The starting design is a helical minibinder of 64 residues, set against a NUMOD4 domain-containing protein from the Terrabacteria group.

Starting binder: MSFEEILAEAQRRLPGYDRDLIEYAAEILYQLVSYEDEGALDNMSMEEWVQIIREVIEILLKRQ

Target: MNYIKDKEKWKLIKGYEDFYEISNFGRVRSLDRLTNNSVGTFVRKGKMLKPSINRSGYKFVLLTDGNKNRKLEKIHRLVALNFIDNPLSKPFVNHIDGDKLNNKVGNLEWCTPLENTTHAIENKLFVPSQHCRKGRIIRKVGMYSKDGEHLKTFDTCKSAAQFVGTDSKTIIKVCNGYRNYKSAKGYKWKYI

In silico complex, binder last:
Amino acid sequence: MNYIKDKEKWKLIKGYEDFYEISNFGRVRSLDRLTNNSVGTFVRKGKMLKPSINRSGYKFVLLTDGNKNRKLEKIHRLVALNFIDNPLSKPFVNHIDGDKLNNKVGNLEWCTPLENTTHAIENKLFVPSQHCRKGRIIRKVGMYSKDGEHLKTFDTCKSAAQFVGTDSKTIIKVCNGYRNYKSAKGYKWKYI
Amino acid sequence: MSFEEILAEAQRRLPGYDRDLIEYAAEILYQLVSYEDEGALDNMSMEEWVQIIREVIEILLKRQ
């Protein structure tokens, strides 16, 4: 039970000071701003931004700077840049508990590539690649429609391949994003 | 730099380690750097890649 760290604080985002704020909880909001149109000038109210999640599992938002440049910004990096000193100029931001959705400042630390890799090995946080799967690590696989609707879950790529009538290597290649393998048997396939 | 270029150079500079262990360490590092920030891929020199790969190998060996 830890009640002393639950107050949300907001800071203007470096590089976006006129436009956005970030909280120590990892929330991003736009500021109120004056807007001109043919009728006059109004205050357009700021809004909380809805983050997206990239393929690697990181939350991100699309920010627009004062030059109208749009940039995808990862939330964990924004929190660290604005709330955590980085005197050694370390390039990465690590999630201490390994949960990439937990962007509270207390769960973040600046790190080097070596420190990040060490943490991942010690906590088994990396995704096995085809090179690391000599004994084939078993992962569940989801079958999806081309519109992204989840249709069925299988315990293995082998069982999924048997169900749809194809080679398990084909399902594996789709799940791994290998070159031109975007679908198999009319379905999309993702590891779960 | 591509993973293949990095691996080839690590294999050449680190002959005292098992080649499969070098590849495993290189793959872990490359995967994690690629997930964190594409800019980091562009800013790391080959010397940094190989040095960090050697250090990852040593971590893996201590874990065994």

On binder helix 2, Y24, I28 and L32 cover target T117, A120, I121, F126 and C132, while E23, E27, Q31 and E36 form hydrogen bonds. Binder V33, E36 and A40 gather around target F92, and helix 4 follows the target helix from P113 to E122. All structures and binding outcomes here come from computation, and none is measured.

Mutations are always in the binder, and numbers above 64 always belong to the target. Each candidate is compared with its parent, the best design so far.

## Candidate 1

Q: What does E27→S + D37→R + E55→Q do to the starting design?

A: Predicted affinity increases, and all three mutations carry forward. Binder R37 reaches from a loop to rest on target R77 despite their like charges, and Q55 stays against L114. Hydrogen bonds from binder positions 27 and 36 to target S129 and Y58 are lost, so the contacts do not readily explain the gain.

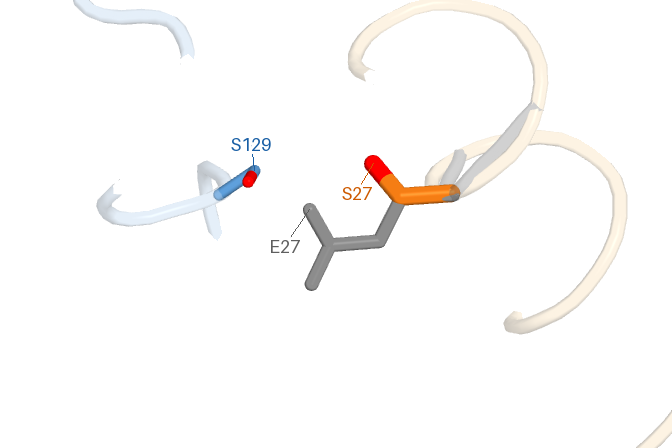
E27→S near target S129, with the old binder overlaid on the new pose, the old side chain gray, the new one orange and the target blue. In every panel, a dashed line is a polar contact in that particular model; a bond that most other predictions lack is treated as absent in the text.

## Candidate 2

Q: How does R12→F + S27→Y + V56→H fare?

A: It ranks far lower, and no reliable placement emerges. Binder V56 sits against target T117 in the parent, where a bulkier, more polar histidine may fit poorly, but either other mutation could contribute.

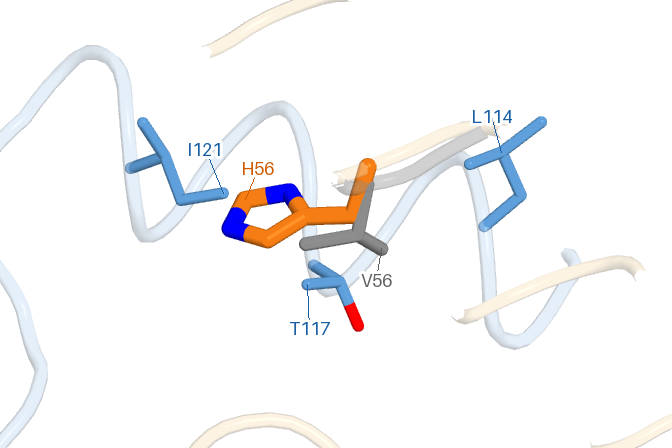
V56→H overlaid on the parent's pose, with target L114, T117 and I121.

## Candidate 3

Q: What follows from Q31→W, in helix 2?

A: It is predicted to destabilize the complex greatly. Glutamine's hydrogen bond to the target V127 backbone gives way to tryptophan contacts with I137 and R139. The binder shifts, regaining the bond to target Y58 but losing backbone bonds to K74 and the salt bridge from E36 to R77. Accommodating the large ring seems to disturb contacts elsewhere.

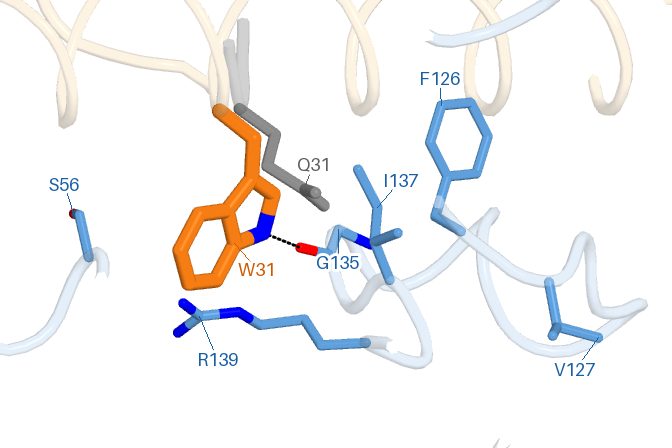
Q31→W with target F126, V127, I137 and R139.

## Candidate 4

Q: What is the effect of A40→Y, in helix 3?

A: It is predicted to improve binding and joins the parent. Alanine touches only target F92, whereas tyrosine covers P91 too, and such ring-shaped side chains plausibly suit an aromatic partner. Binder E36 also recovers its hydrogen bond to target Y58, while R37 meets F92 and bonds to the P91 backbone.

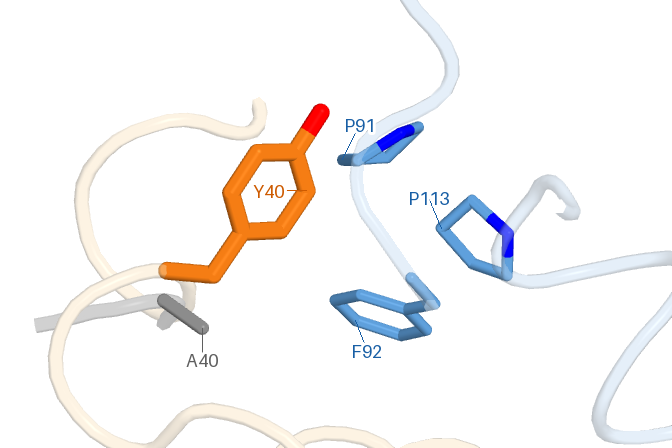
A40→Y with target P91, F92 and P113, the old binder overlaid on the new pose.

## Candidate 5

Q: Where does S34→M + Y35→D rank?

A: It ranks higher and becomes the parent. In a shifted pose, binder D35 keeps its backbone bond to K74 and adds a hydrogen bond to target S56, a natural partner for a short carboxylate. M34 makes no lasting contact. Aspartate looks the likelier contributor, though neither mutation is tested alone.

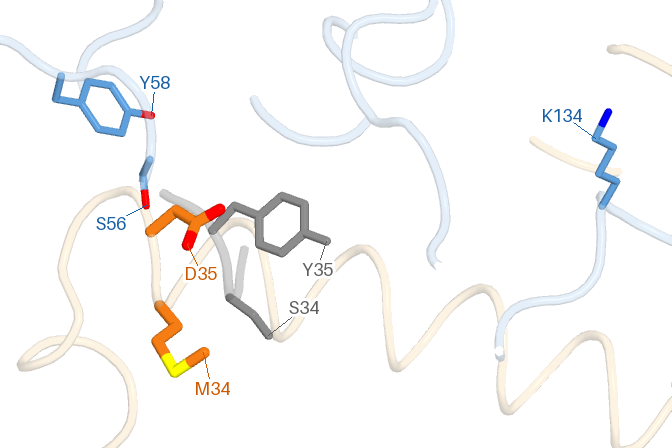
S34→M + Y35→D with target S56, Y58 and K134.

## Candidate 6

Q: What happens with Y40→I + R63→D?

A: Predicted affinity decreases. Isoleucine leaves target P91 and F92, binder R37 loses R77 and its bond to P91, and D63 only grazes I121. New contacts from binder P15 and E38 in the shifted pose apparently fail to compensate. Losing the ring is a plausible cause, although the charge reversal may also matter.

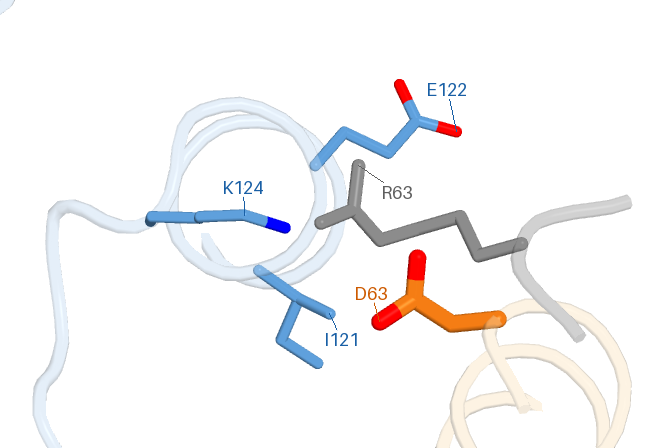
R63→D with target I121, E122 and K124.

## Candidate 7

Q: How does Y24→W + E36→F + I59→Q compare with the parent?

A: It is predicted to impair binding severely, and its placement is uncertain. In the parent, E36 hydrogen-bonds to target Y58, H76 and the V93 backbone, which a phenyl ring cannot do. That may be the main cost, but packing of Y24 on P128 and C132, and of I59 on T118, is also at stake.

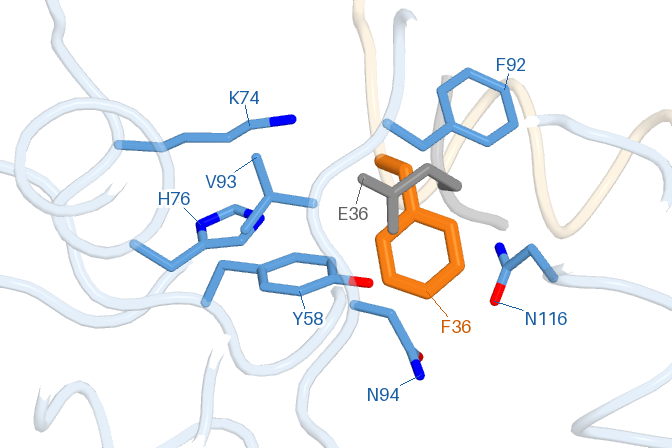
E36→F with target Y58, H76, F92 and V93.

## Candidate 8

Q: What does Y24→M do by itself?

A: Predicted affinity is essentially unchanged, and the parent stays. The pose shifts and this helix 2 position lets go of target P128 and C132, suggesting that those contacts add little.

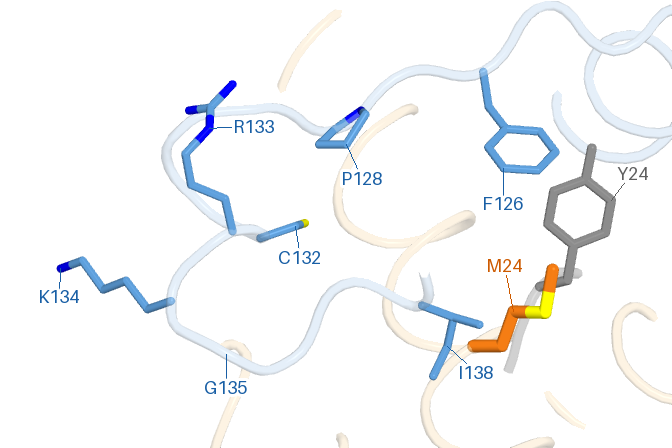
Y24→M with target F126, P128 and C132.

## Candidate 9

Q: And L21→F, on the same helix?

A: It ranks about level and is not kept. Phenylalanine reaches target N176, where leucine has no stable partner, and binder L61 meets Y178. Meanwhile the shift takes Y24 off P128 and L29 off P113, so gains and losses may cancel.

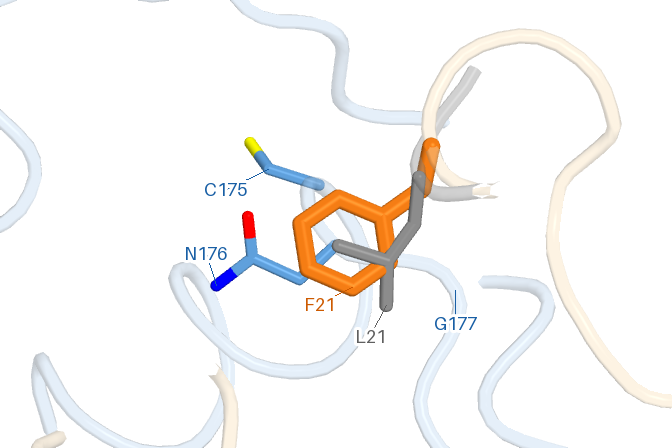
L21→F with target C175, N176 and G177, the old binder overlaid on the new pose.

## Candidate 10

Q: What comes of A8→R + Y24→M + R63→A?

A: Predicted binding holds roughly steady, leaving the parent in place. Binder position 8 has no lasting contact either way. In the shifted pose, M24 merely brushes target S129, and A63 scarcely reaches I121. Arginine's packing seems dispensable, perhaps because it comes with repulsion from target K124.

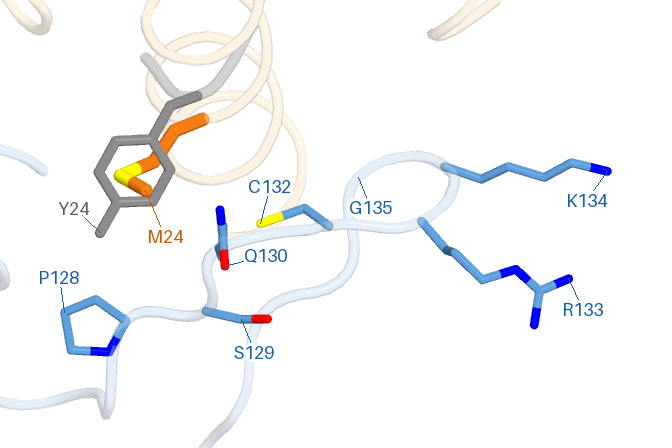
Y24→M with target P128, S129 and C132.

## Candidate 11

Q: Where does D20→Q + I28→M + E36→Y land?

A: It ranks far lower. Binder position 20 is marginal before and after, and M28 retains target I121 and F126 while adding T117. Y36 keeps F92 and V93 and bonds to N116, but the pose moves and the bonds to target Y58, H76 and K74 disappear. Disruption of this network is the likeliest explanation, though it is not isolated.

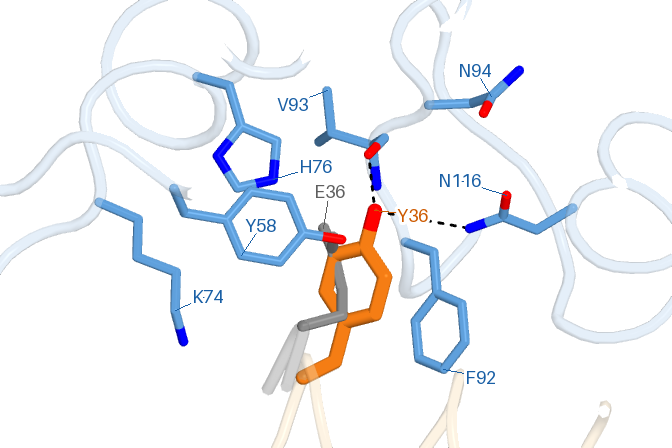
E36→Y with target Y58, K74, H76 and N116.

## Candidate 12

Q: How does the complex respond to L29→N, in helix 2?

A: The mutation is predicted to destabilize it. Leucine rests on target P113, whereas asparagine hydrogen-bonds to T117, and the accompanying shift separates binder I28 from I121. Nonpolar packing here appears to be worth more than the new bond, even with an added salt bridge from E36 to R77.

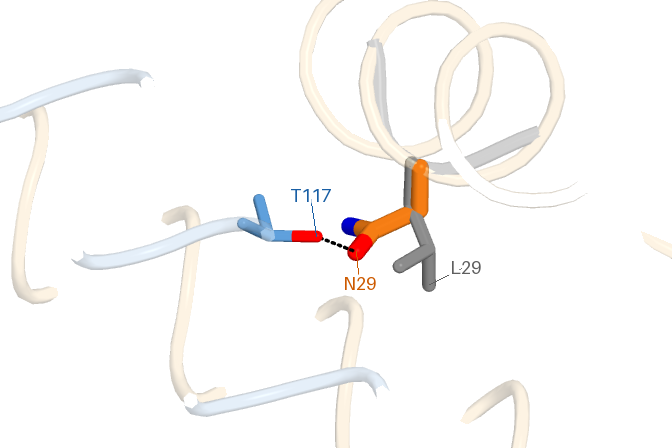
L29→N with target T117, the old binder overlaid on the new pose.

## Candidate 13

Q: What about V56→A + R63→K, both in helix 4?

A: Predicted affinity decreases. Binder A56 hardly reaches target T117, which valine packs against, and position 63 moves from I121 to E122 as the pose shifts. Since candidate 10 tolerates losing arginine, the shortened side chain at binder position 56 is the stronger suspect.

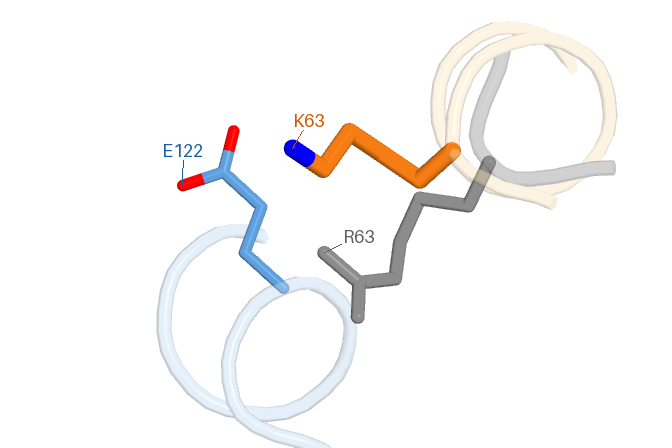
R63→K with target E122, the old binder overlaid on the new pose.

## Candidate 14

Q: What results from I28→T + L32→S?

A: The pair is predicted to impair binding. Both helix 2 positions lose target F126 as the binder moves, although both touch T117 and S32 bonds to N116. Small polar side chains probably cover this aromatic ring less well than larger aliphatic ones.

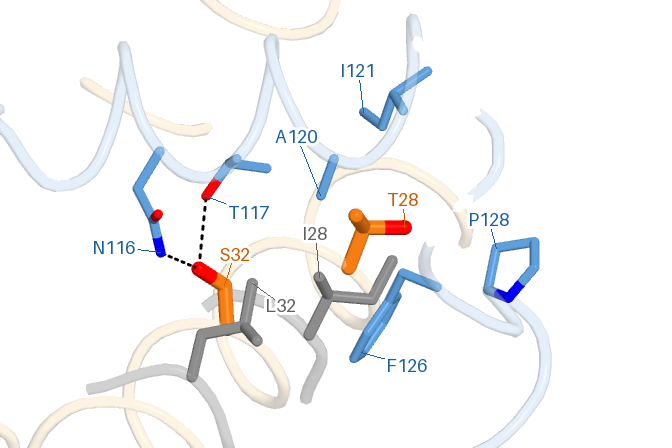
I28→T + L32→S with target N116, T117, I121 and F126.

## Candidate 15

Q: How does I28→K + V56→N + L61→F perform?

A: Predicted affinity decreases sharply. Binder K28 keeps target F126 but loses I121, N56 bonds to T117 and touches I121, and F61 finds no stable partner. The shift also takes L29 off P113. Placing a charge and an amide on this largely nonpolar surface is probably costly, though their shares cannot be separated.

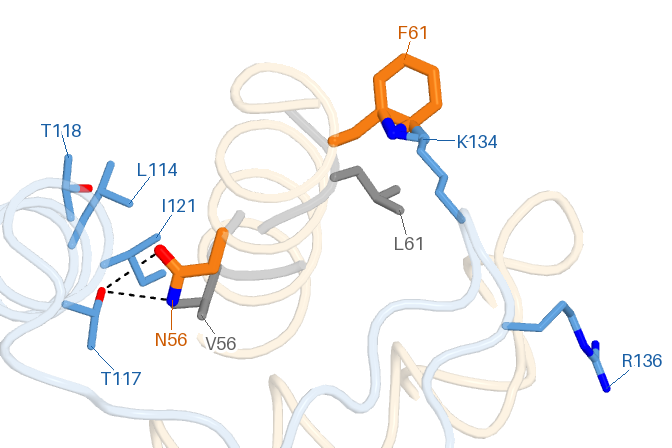
V56→N + L61→F with target L114, T117, I121, K134 and R136.

## Candidate 16

Q: What is the outcome of D20→R + Y24→W + Q31→V?

A: It ranks about the same, so the parent remains. Binder R20 has no lasting contact, W24 keeps target P128 but not C132, and V31 trades F126 for R136 and I137. New bonds to the K134 and G135 backbone bring no net gain. Tolerance of W24 here suggests that the other mutations account for candidate 7.

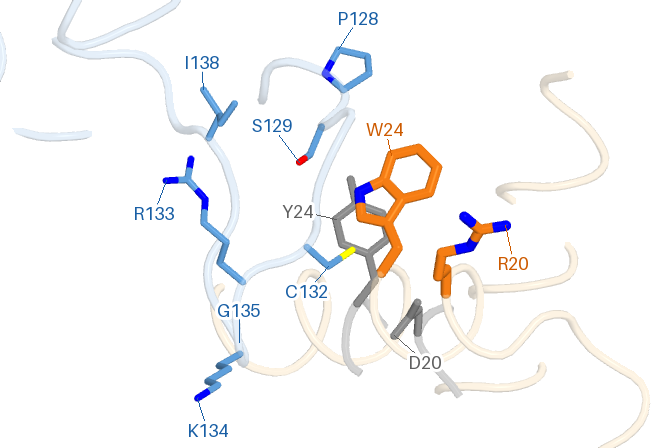
D20→R + Y24→W with target P128, C132, R133 and I138.

## The final design

Candidate 5 is the best overall. Carrying E27→S + S34→M + Y35→D + D37→R + A40→Y + E55→Q, it ranks far higher than the start and has a confidently predicted interface.

Final binder: MSFEEILAEAQRRLPGYDRDLIEYAASILYQLVMDEREGYLDNMSMEEWVQIIRQVIEILLKRQ

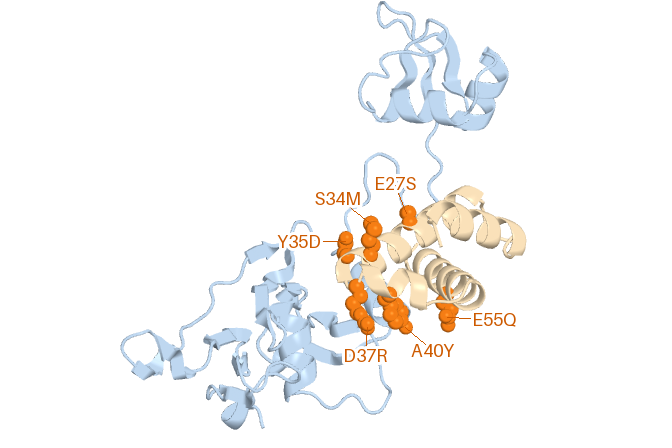
The final complex, with the target pale blue, the binder pale orange and side chains that differ from the start as orange spheres.

The predictions favor a polar anchor beside a nonpolar face. At the anchor, binder E36 bonds to target Y58, K74, H76 and V93, D35 bonds to target S56, and R37 reaches the P91 backbone. Tyrosine at binder position 40, covering P91 and F92, is the only gain traced to a single mutation.

On the nonpolar face, they favor aliphatic side chains at binder positions 28, 29, 32 and 56, against target P113, T117, I121 and F126, with I52, I59 and L60 extending the packing. Binder positions 21, 24 and 63 appear more permissive. The changes to avoid, several of them judged only in combination, are aromatic rings at binder position 36, tryptophan at 31, loss of the ring at 40, and small or polar replacements on the nonpolar face, even when they offer a new hydrogen bond.